# Designing a minibinder against a bacterial nucleotidyl transferase domain protein

The target is a bacterial polymerase nucleotidyl transferase domain-containing protein.

Target sequence: MSTIEEGLRIILQSRAEEIRTRFHVRSLSVFGSAVKGLATAESDIDILVHFSQTPGIFEFLRLKQYLEDLLGKPVDLVTEGALKKQLREGILREAVRVS

Starting binder sequence: SARARLIRQIKRYQPYMADEVDKIIEEYQKAIEEGDEEEEEKKLSKAKNQLKDFKGDIKGLKEFVKDNNIEKELKDTIKAMEKLAKKLEKAINQ

Modelled complex:
Amino acid sequence: MSTIEEGLRIILQSRAEEIRTRFHVRSLSVFGSAVKGLATAESDIDILVHFSQTPGIFEFLRLKQYLEDLLGKPVDLVTEGALKKQLREGILREAVRVS
Amino acid sequence: SARARLIRQIKRYQPYMADEVDKIIEEYQKAIEEGDEEEEEKKLSKAKNQLKDFKGDIKGLKEFVKDNNIEKELKDTIKAMEKLAKKLEKAINQ
């Protein structure tokens, strides 16, 4: 587990109850460069979200902004349905749950 | 850039919405096919509520893109979302 990945988990866990209840989030997972150890200071953090309740577009954007404010880095927020089918299995396998 | 990231994030909502619309329609149609009147009422109510929310979101998004000078970049995305809302509406009205 990368140092970046561990840091993200600590920060996200500190707000886990708010994330779960306010934003109706079932889980947050990190994938992409942060998991592969290729992330830089300028890299977006790729986050896979599963919701317990369907958000609207603005709720979706508010969660993105909340996570960016919390993590201090740009966040690319993605749902499973938004993943291309060809890539979905691989991304789900590599994703590491952080909240 | 912050502008490009915002545009990209809005565009990513559309395939999520497509998946949600398909799930709602499938669940409603399954309840109809199985003859479960209680489940059919529940799924229809869910579908109607979600349609209302999607329509409000599309209206709000149209104003948002104008206010943020990103209307051109999101014109096709908004059209796709309108088509999805219409797809859900047609399924409810059948």
């Amino acid at each position: 587990m990368s140092t970046i990945e561990e840091g993200l988990r600590i920060i996200l866990q500190s707000r886990a109850e708010e994330i779960r209840t306010r934003f109706h989030v079932r889980s947050l997972s990190v994938f992409g460069s942060a998991v592969k150890g290729l992330a830089t200071a300028e890299s977006d953090i790729d986050i896979l979200v599963h919701f317990s309740q369907t958000p609207g577009i603005f709720e979706f954007l508010r969660l993105k902004q909340y996570l960016e404010d919390l993590l201090g880095k740009p966040v690319d927020l993605v749902t499973e349905g938004a993943l291309k089918k060809q890539l979905r299995e691989g991304i789900l396998r590599e994703a590491v749950r952080v909240s | 850039s912050a502008r490009a990231r915002l545009i990209r994030q809005i565009k990513r909502y559309q395939p999520y919405m497509a998946d949600e619309v398909d799930k709602i329609i499938e669940e409603y149609q399954k309840a109809i096919e199985e003859g479960d009147e209680e489940e059919e009422e529940k799924k229809l109510s869910k579908a109607k509520n979600q349609l209302k929310d999607f329509k409000g979101d599309i209206k709000g998004l149209k104003e948002f893109v104008k206010d943020n000078n990103i209307e051109k970049e999101l014109k096709d995305t908004i059209k796709a979302m309108e088509k999805l809302a219409k797809k859900l509406e047609k399924a409810i009205n059948q």

All structures and binding effects described here come from computation, not from measurement.

## Along the binder's first helix

The first mutant carries E26S in helix 1, and its predicted binding is essentially unchanged from that of the parent, the best design so far. Neither glutamate nor serine makes lasting contact with the target here, which probably explains the indifference. The starting design remains the parent.

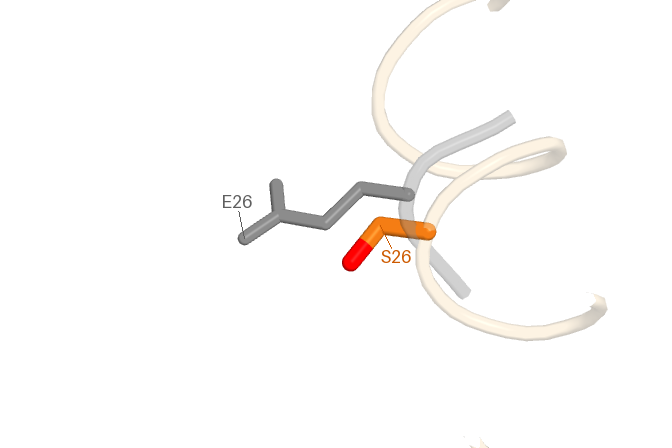
Close-up of E26S, with the old side chain in gray and the new one in orange; target residues, blue in the close-ups, are too distant to appear here. Each close-up shows one of several predicted models, with close polar atoms joined by dashes; a bond that most other predictions lack is treated as absent in the text.

R5Y, also in helix 1, leaves predicted binding about level and is not kept. The arginine rests against target P74. Tyrosine preserves that contact, reaches target K64, and hydrogen-bonds to E68 and the backbone of V75 and D76. Meanwhile, binder Q9 gains a hydrogen bond to target D76 but loses touch with target F60 and L61. The gains and losses may cancel.

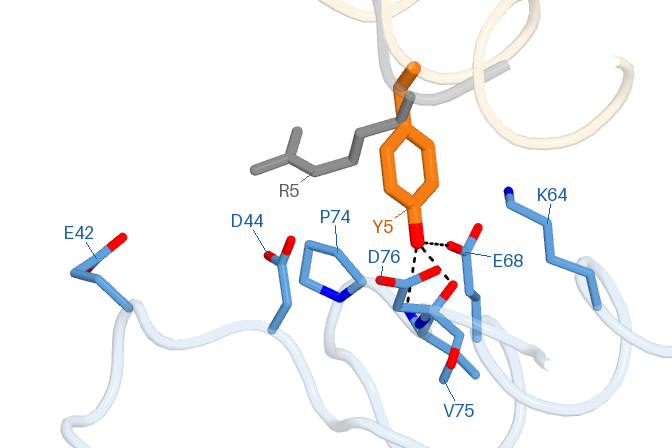
R5Y with target residues including K64, E68, P74, V75 and D76.

With Y13K, predicted binding is far weaker. The parent's tyrosine, in helix 1, lies against target G56, I57 and F60 and hydrogen-bonds to the backbone of P55. The mutant cannot be placed reliably on the target, so its contacts are unknown. A flexible, charged lysine is plausibly a poor substitute for a ring on this largely nonpolar surface.

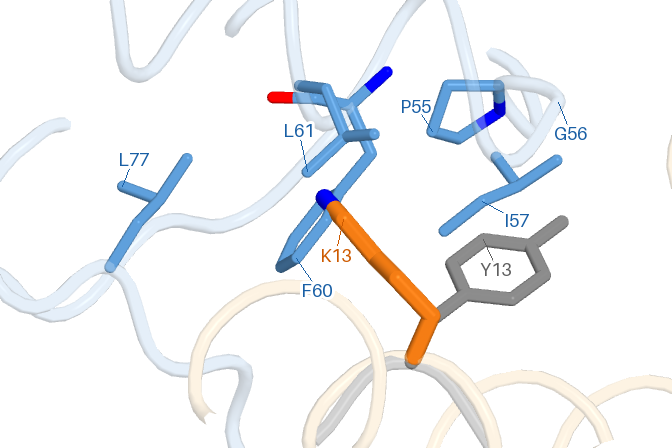
Y13K, laid onto the parent's pose, with target P55, G56, I57, F60, L61 and L77.

## Aromatic side chains on both helices

In helix 2, F64M is expected neither to help nor to hurt. Methionine leans on target F58 just as phenylalanine does, suggesting that this contact does not require an aromatic ring. The parent keeps F64.

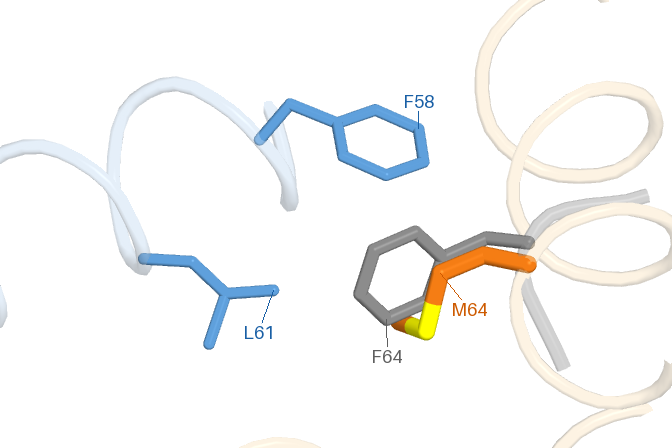
F64M beside target F58 and L61.

The helix 1 replacement Y16W is expected to hurt binding. Tryptophan touches the same target residues as tyrosine, T54, P55 and T79, although binder E20 no longer nestles against T54. The larger ring may fit less comfortably and disturb its neighbor, but the contacts alone do not settle the cause.

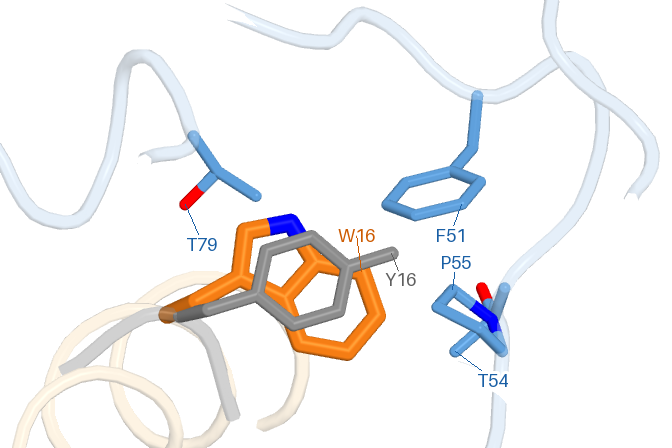
Y16W with target F51, T54, P55 and T79.

F64Y makes no appreciable difference to predicted binding. The ring still meets target F58, and the added hydroxyl finds no hydrogen-bond partner on the target. Like methionine, tyrosine seems to supply enough nonpolar surface here, and the parent stays as it is.

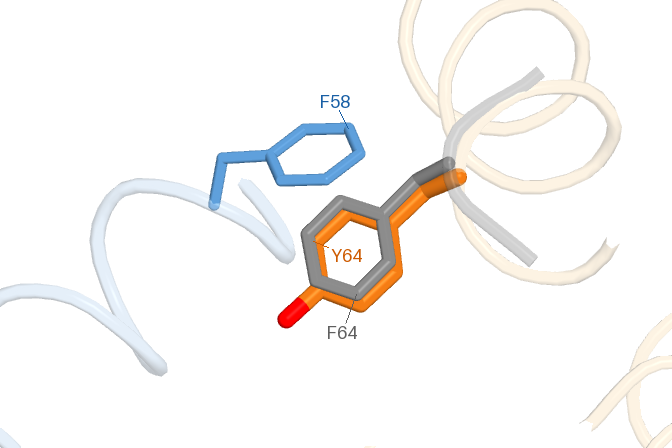
F64Y beside target F58.

Predicted binding falls sharply with Y13I. Isoleucine touches target I57 and L61 but gives up G56, F60 and the hydrogen bond to the P55 backbone. Binder Y16 picks up a bond to that backbone, while binder Q9 loses its contacts with target F60 and L61 and its bond to the L77 backbone. A short, branched side chain apparently cannot stand in for tyrosine, even though it is hydrophobic.

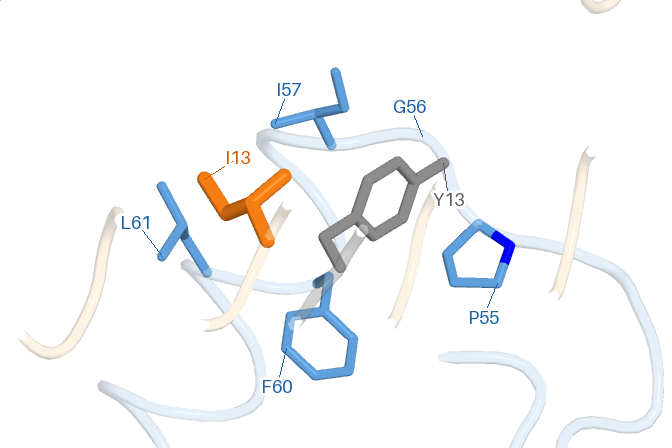
Y13I with target P55, G56, I57, F60 and L61.

## Around target A82, I57 and T79

The mutant P15I, in helix 1, has stronger predicted binding. Both proline and isoleucine sit against target A82, and the only other change is that binder Q9 loses contact with target L61, so no new partner explains the gain. Isoleucine may cover the small alanine better, and removing a proline restores a backbone NH that could steady the helix. This mutant becomes the parent.

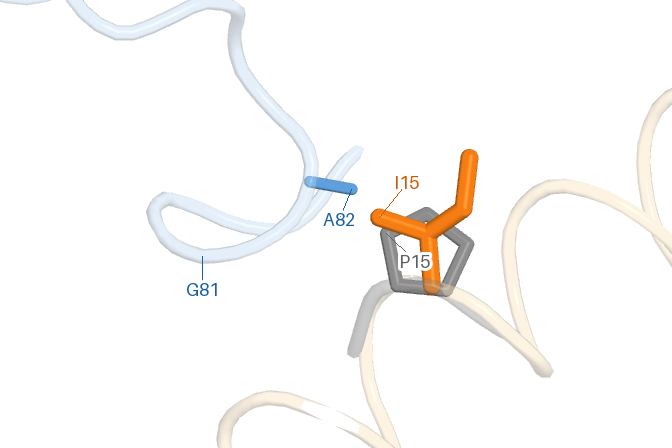
P15I next to target G81 and A82.

On the new parent, Y13M is expected to hurt binding badly. The tyrosine here hydrogen-bonds to the backbone of both target P55 and I57. Methionine reaches target I57, F60 and L61 but forms neither bond and leaves G56. Binder M81 gains contact with target I57, while binder L6 and I10 lose theirs with target L61. Taken together, the lysine, isoleucine and methionine mutants suggest that the site wants tyrosine's combination of a flat ring and hydrogen bonding.

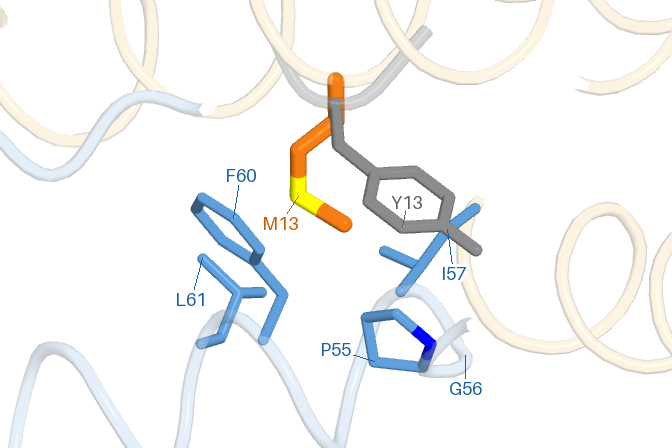
Y13M with target P55, G56, I57, F60 and L61.

Predicted binding holds steady with L61M in the binder's helix 2. The leucine only grazes target F58, whereas the longer methionine settles against both I57 and F58. The extra contact brings no clear benefit, perhaps because a flexible side chain pays a price for being held still. The parent keeps its leucine.

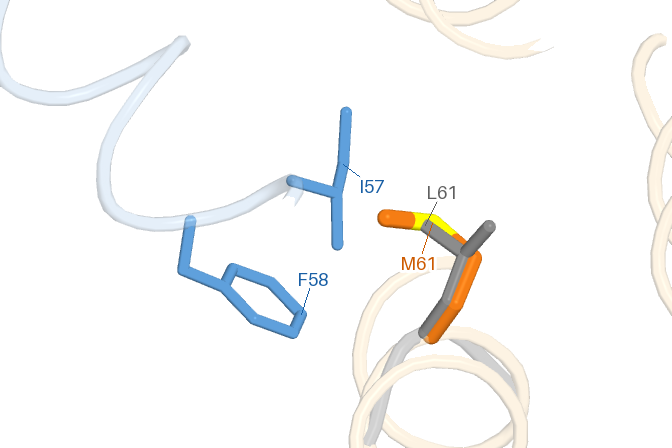
Binder L61M with target I57 and F58.

Y16E gives much weaker predicted binding. Glutamate stays against target T79 and hydrogen-bonds to it, but abandons T54 and P55. Elsewhere, binder R5 ends up near target K64, which is also positive. The new bond probably cannot repay the lost ring surface. Since tryptophan also does worse, tyrosine's particular size and shape seem to suit this site.

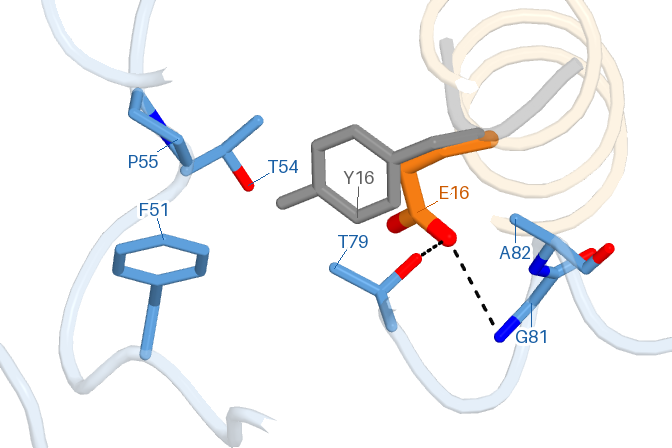
Y16E with target residues including T54, P55 and T79.

## Charged and polar side chains of helix 1

Predicted binding is weaker for R8E. In the parent, the arginine forms salt bridges with target D44 and D76, while the glutamate makes no persistent contact with the target. Reversing the charge beside these aspartates likely trades attraction for repulsion.

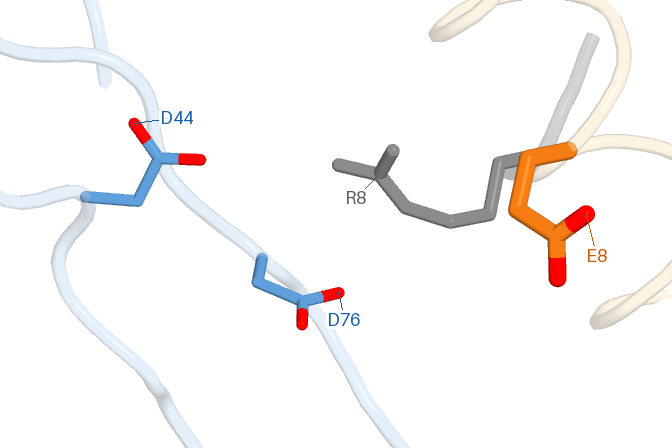
R8E with target D44 and D76.

Q9R is expected to hurt binding severely. The parent's glutamine fits against target K64 and L77 and hydrogen-bonds to the backbone of L77, part of a strand. No dependable bound arrangement emerges for the mutant, so any explanation is tentative. Arginine may be too long for the space, and it would bring a positive charge near target K64.

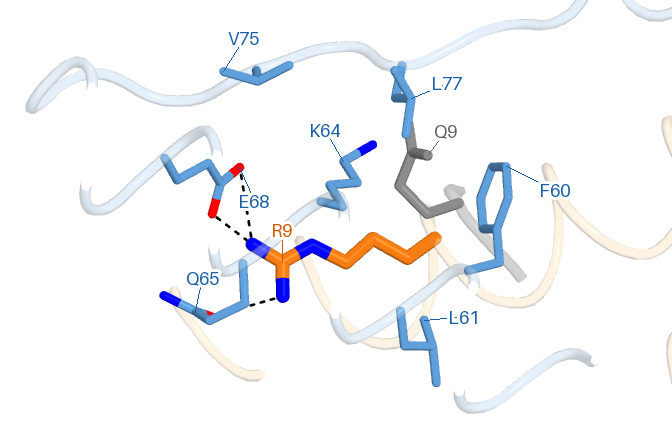
Q9R with target residues including F60, L61, K64 and L77.

The opposite charge, Q9E, also makes predicted binding far weaker. Glutamate still touches target K64, but it loses L77 and the backbone bond and sits near the negative target D76. Binder L61 gains contact with target F58. Glutamate has nearly the shape of glutamine but lacks the amide NH₂ that can donate to a backbone carbonyl. Both mutants therefore point to a need for a neutral amide of this length.

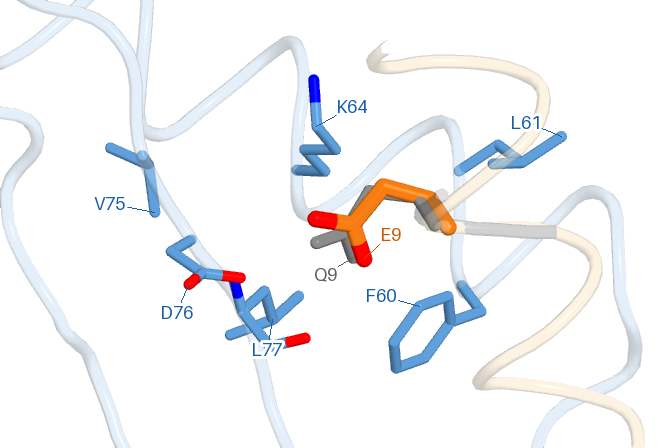
Q9E with target residues including K64, D76 and L77.

E20L has little effect on predicted binding and is not carried forward. A hydrogen bond to target T54 gives way to a nonpolar contact with the same residue. Binder Y16 loses touch with T54, while binder I10 and L61 gain contact with target I57. Threonine offers both a hydroxyl and a methyl group, which may be why either kind of partner serves.

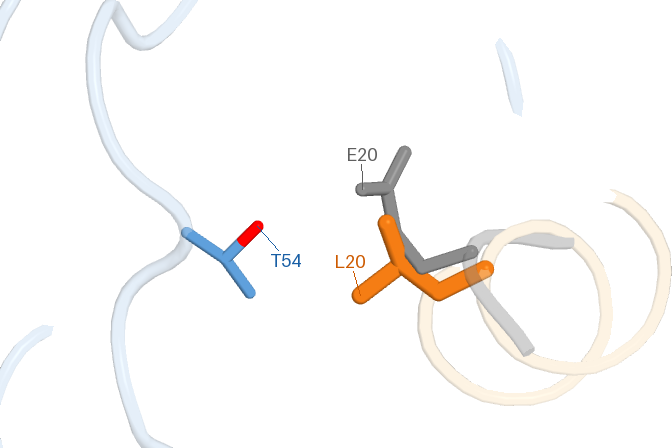
E20L beside target T54.

For R12E, predicted binding stays close to the parent's. The arginine forms a salt bridge with target D76 and lies against V78. Glutamate only brushes target L77, V78 and A82, and binder L61 gains contact with target F58. This salt bridge appears dispensable, in contrast to those at binder position 8, so the worth of a charge pair has to be tested at each position.

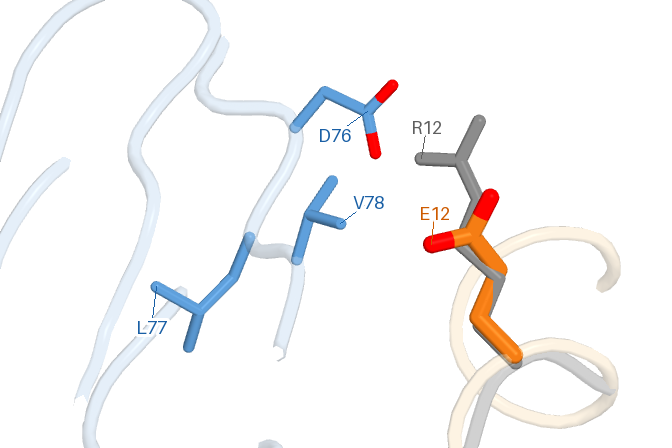
R12E with target D76, L77 and V78.

R12H is expected to help binding. Histidine gives up the salt bridge to target D76, keeps the contact with V78, adds one with A82, and hydrogen-bonds to both the backbone and side chain of T79. Its compact ring, with polar nitrogens on the edge, seems well matched to this mixture of small nonpolar groups and hydrogen-bond partners. The replacement is kept.

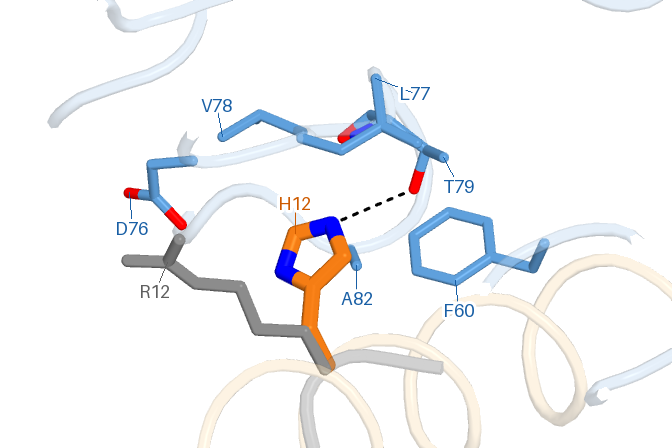
R12H with target residues including D76, V78, T79 and A82.

## What the target asks of a binder

The best design overall combines P15I and R12H. Its predicted binding is much stronger than that of the starting design, and its interface is modelled with confidence.

Final binder sequence: SARARLIRQIKHYQIYMADEVDKIIEEYQKAIEEGDEEEEEKKLSKAKNQLKDFKGDIKGLKEFVKDNNIEKELKDTIKAMEKLAKKLEKAINQ

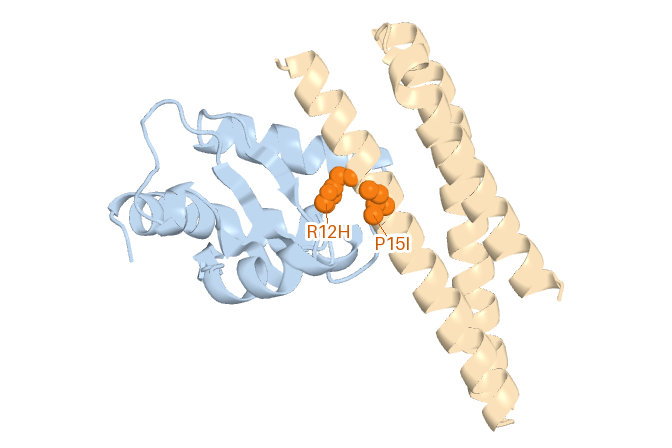
The final complex, with the target in pale blue, the binder in pale orange and the replaced side chains at positions 12 and 15 as orange spheres.

The predictions favor an interface carried by binder Q9, Y13 and Y16 in helix 1. Position 9 prefers a neutral amide that bonds to the backbone of target L77. Position 13 prefers tyrosine, lying against target G56, I57 and F60 while bonding to the nearby backbone. Position 16 also prefers tyrosine, spread across target T54, P55 and T79.

Around these anchors, the predictions favor histidine at binder position 12, facing target V78, T79 and A82, and isoleucine over proline at position 15, against A82. Arginine is preferred to glutamate at position 8, probably because of target D44 and D76, although those salt bridges are not among the contacts modelled for the final complex. Binder positions 5, 20, 26, 61 and 64 tolerate the replacements tried, with methionine or either aromatic residue serving at 64 against target F58.

The predictions argue against either charge at binder position 9, lysine or aliphatic side chains at 13, tryptophan or glutamate at 16, and an acid at 8. Extra contacts are not enough in themselves: the target appears to reward side chains whose shape and hydrogen bonding both match the local surface.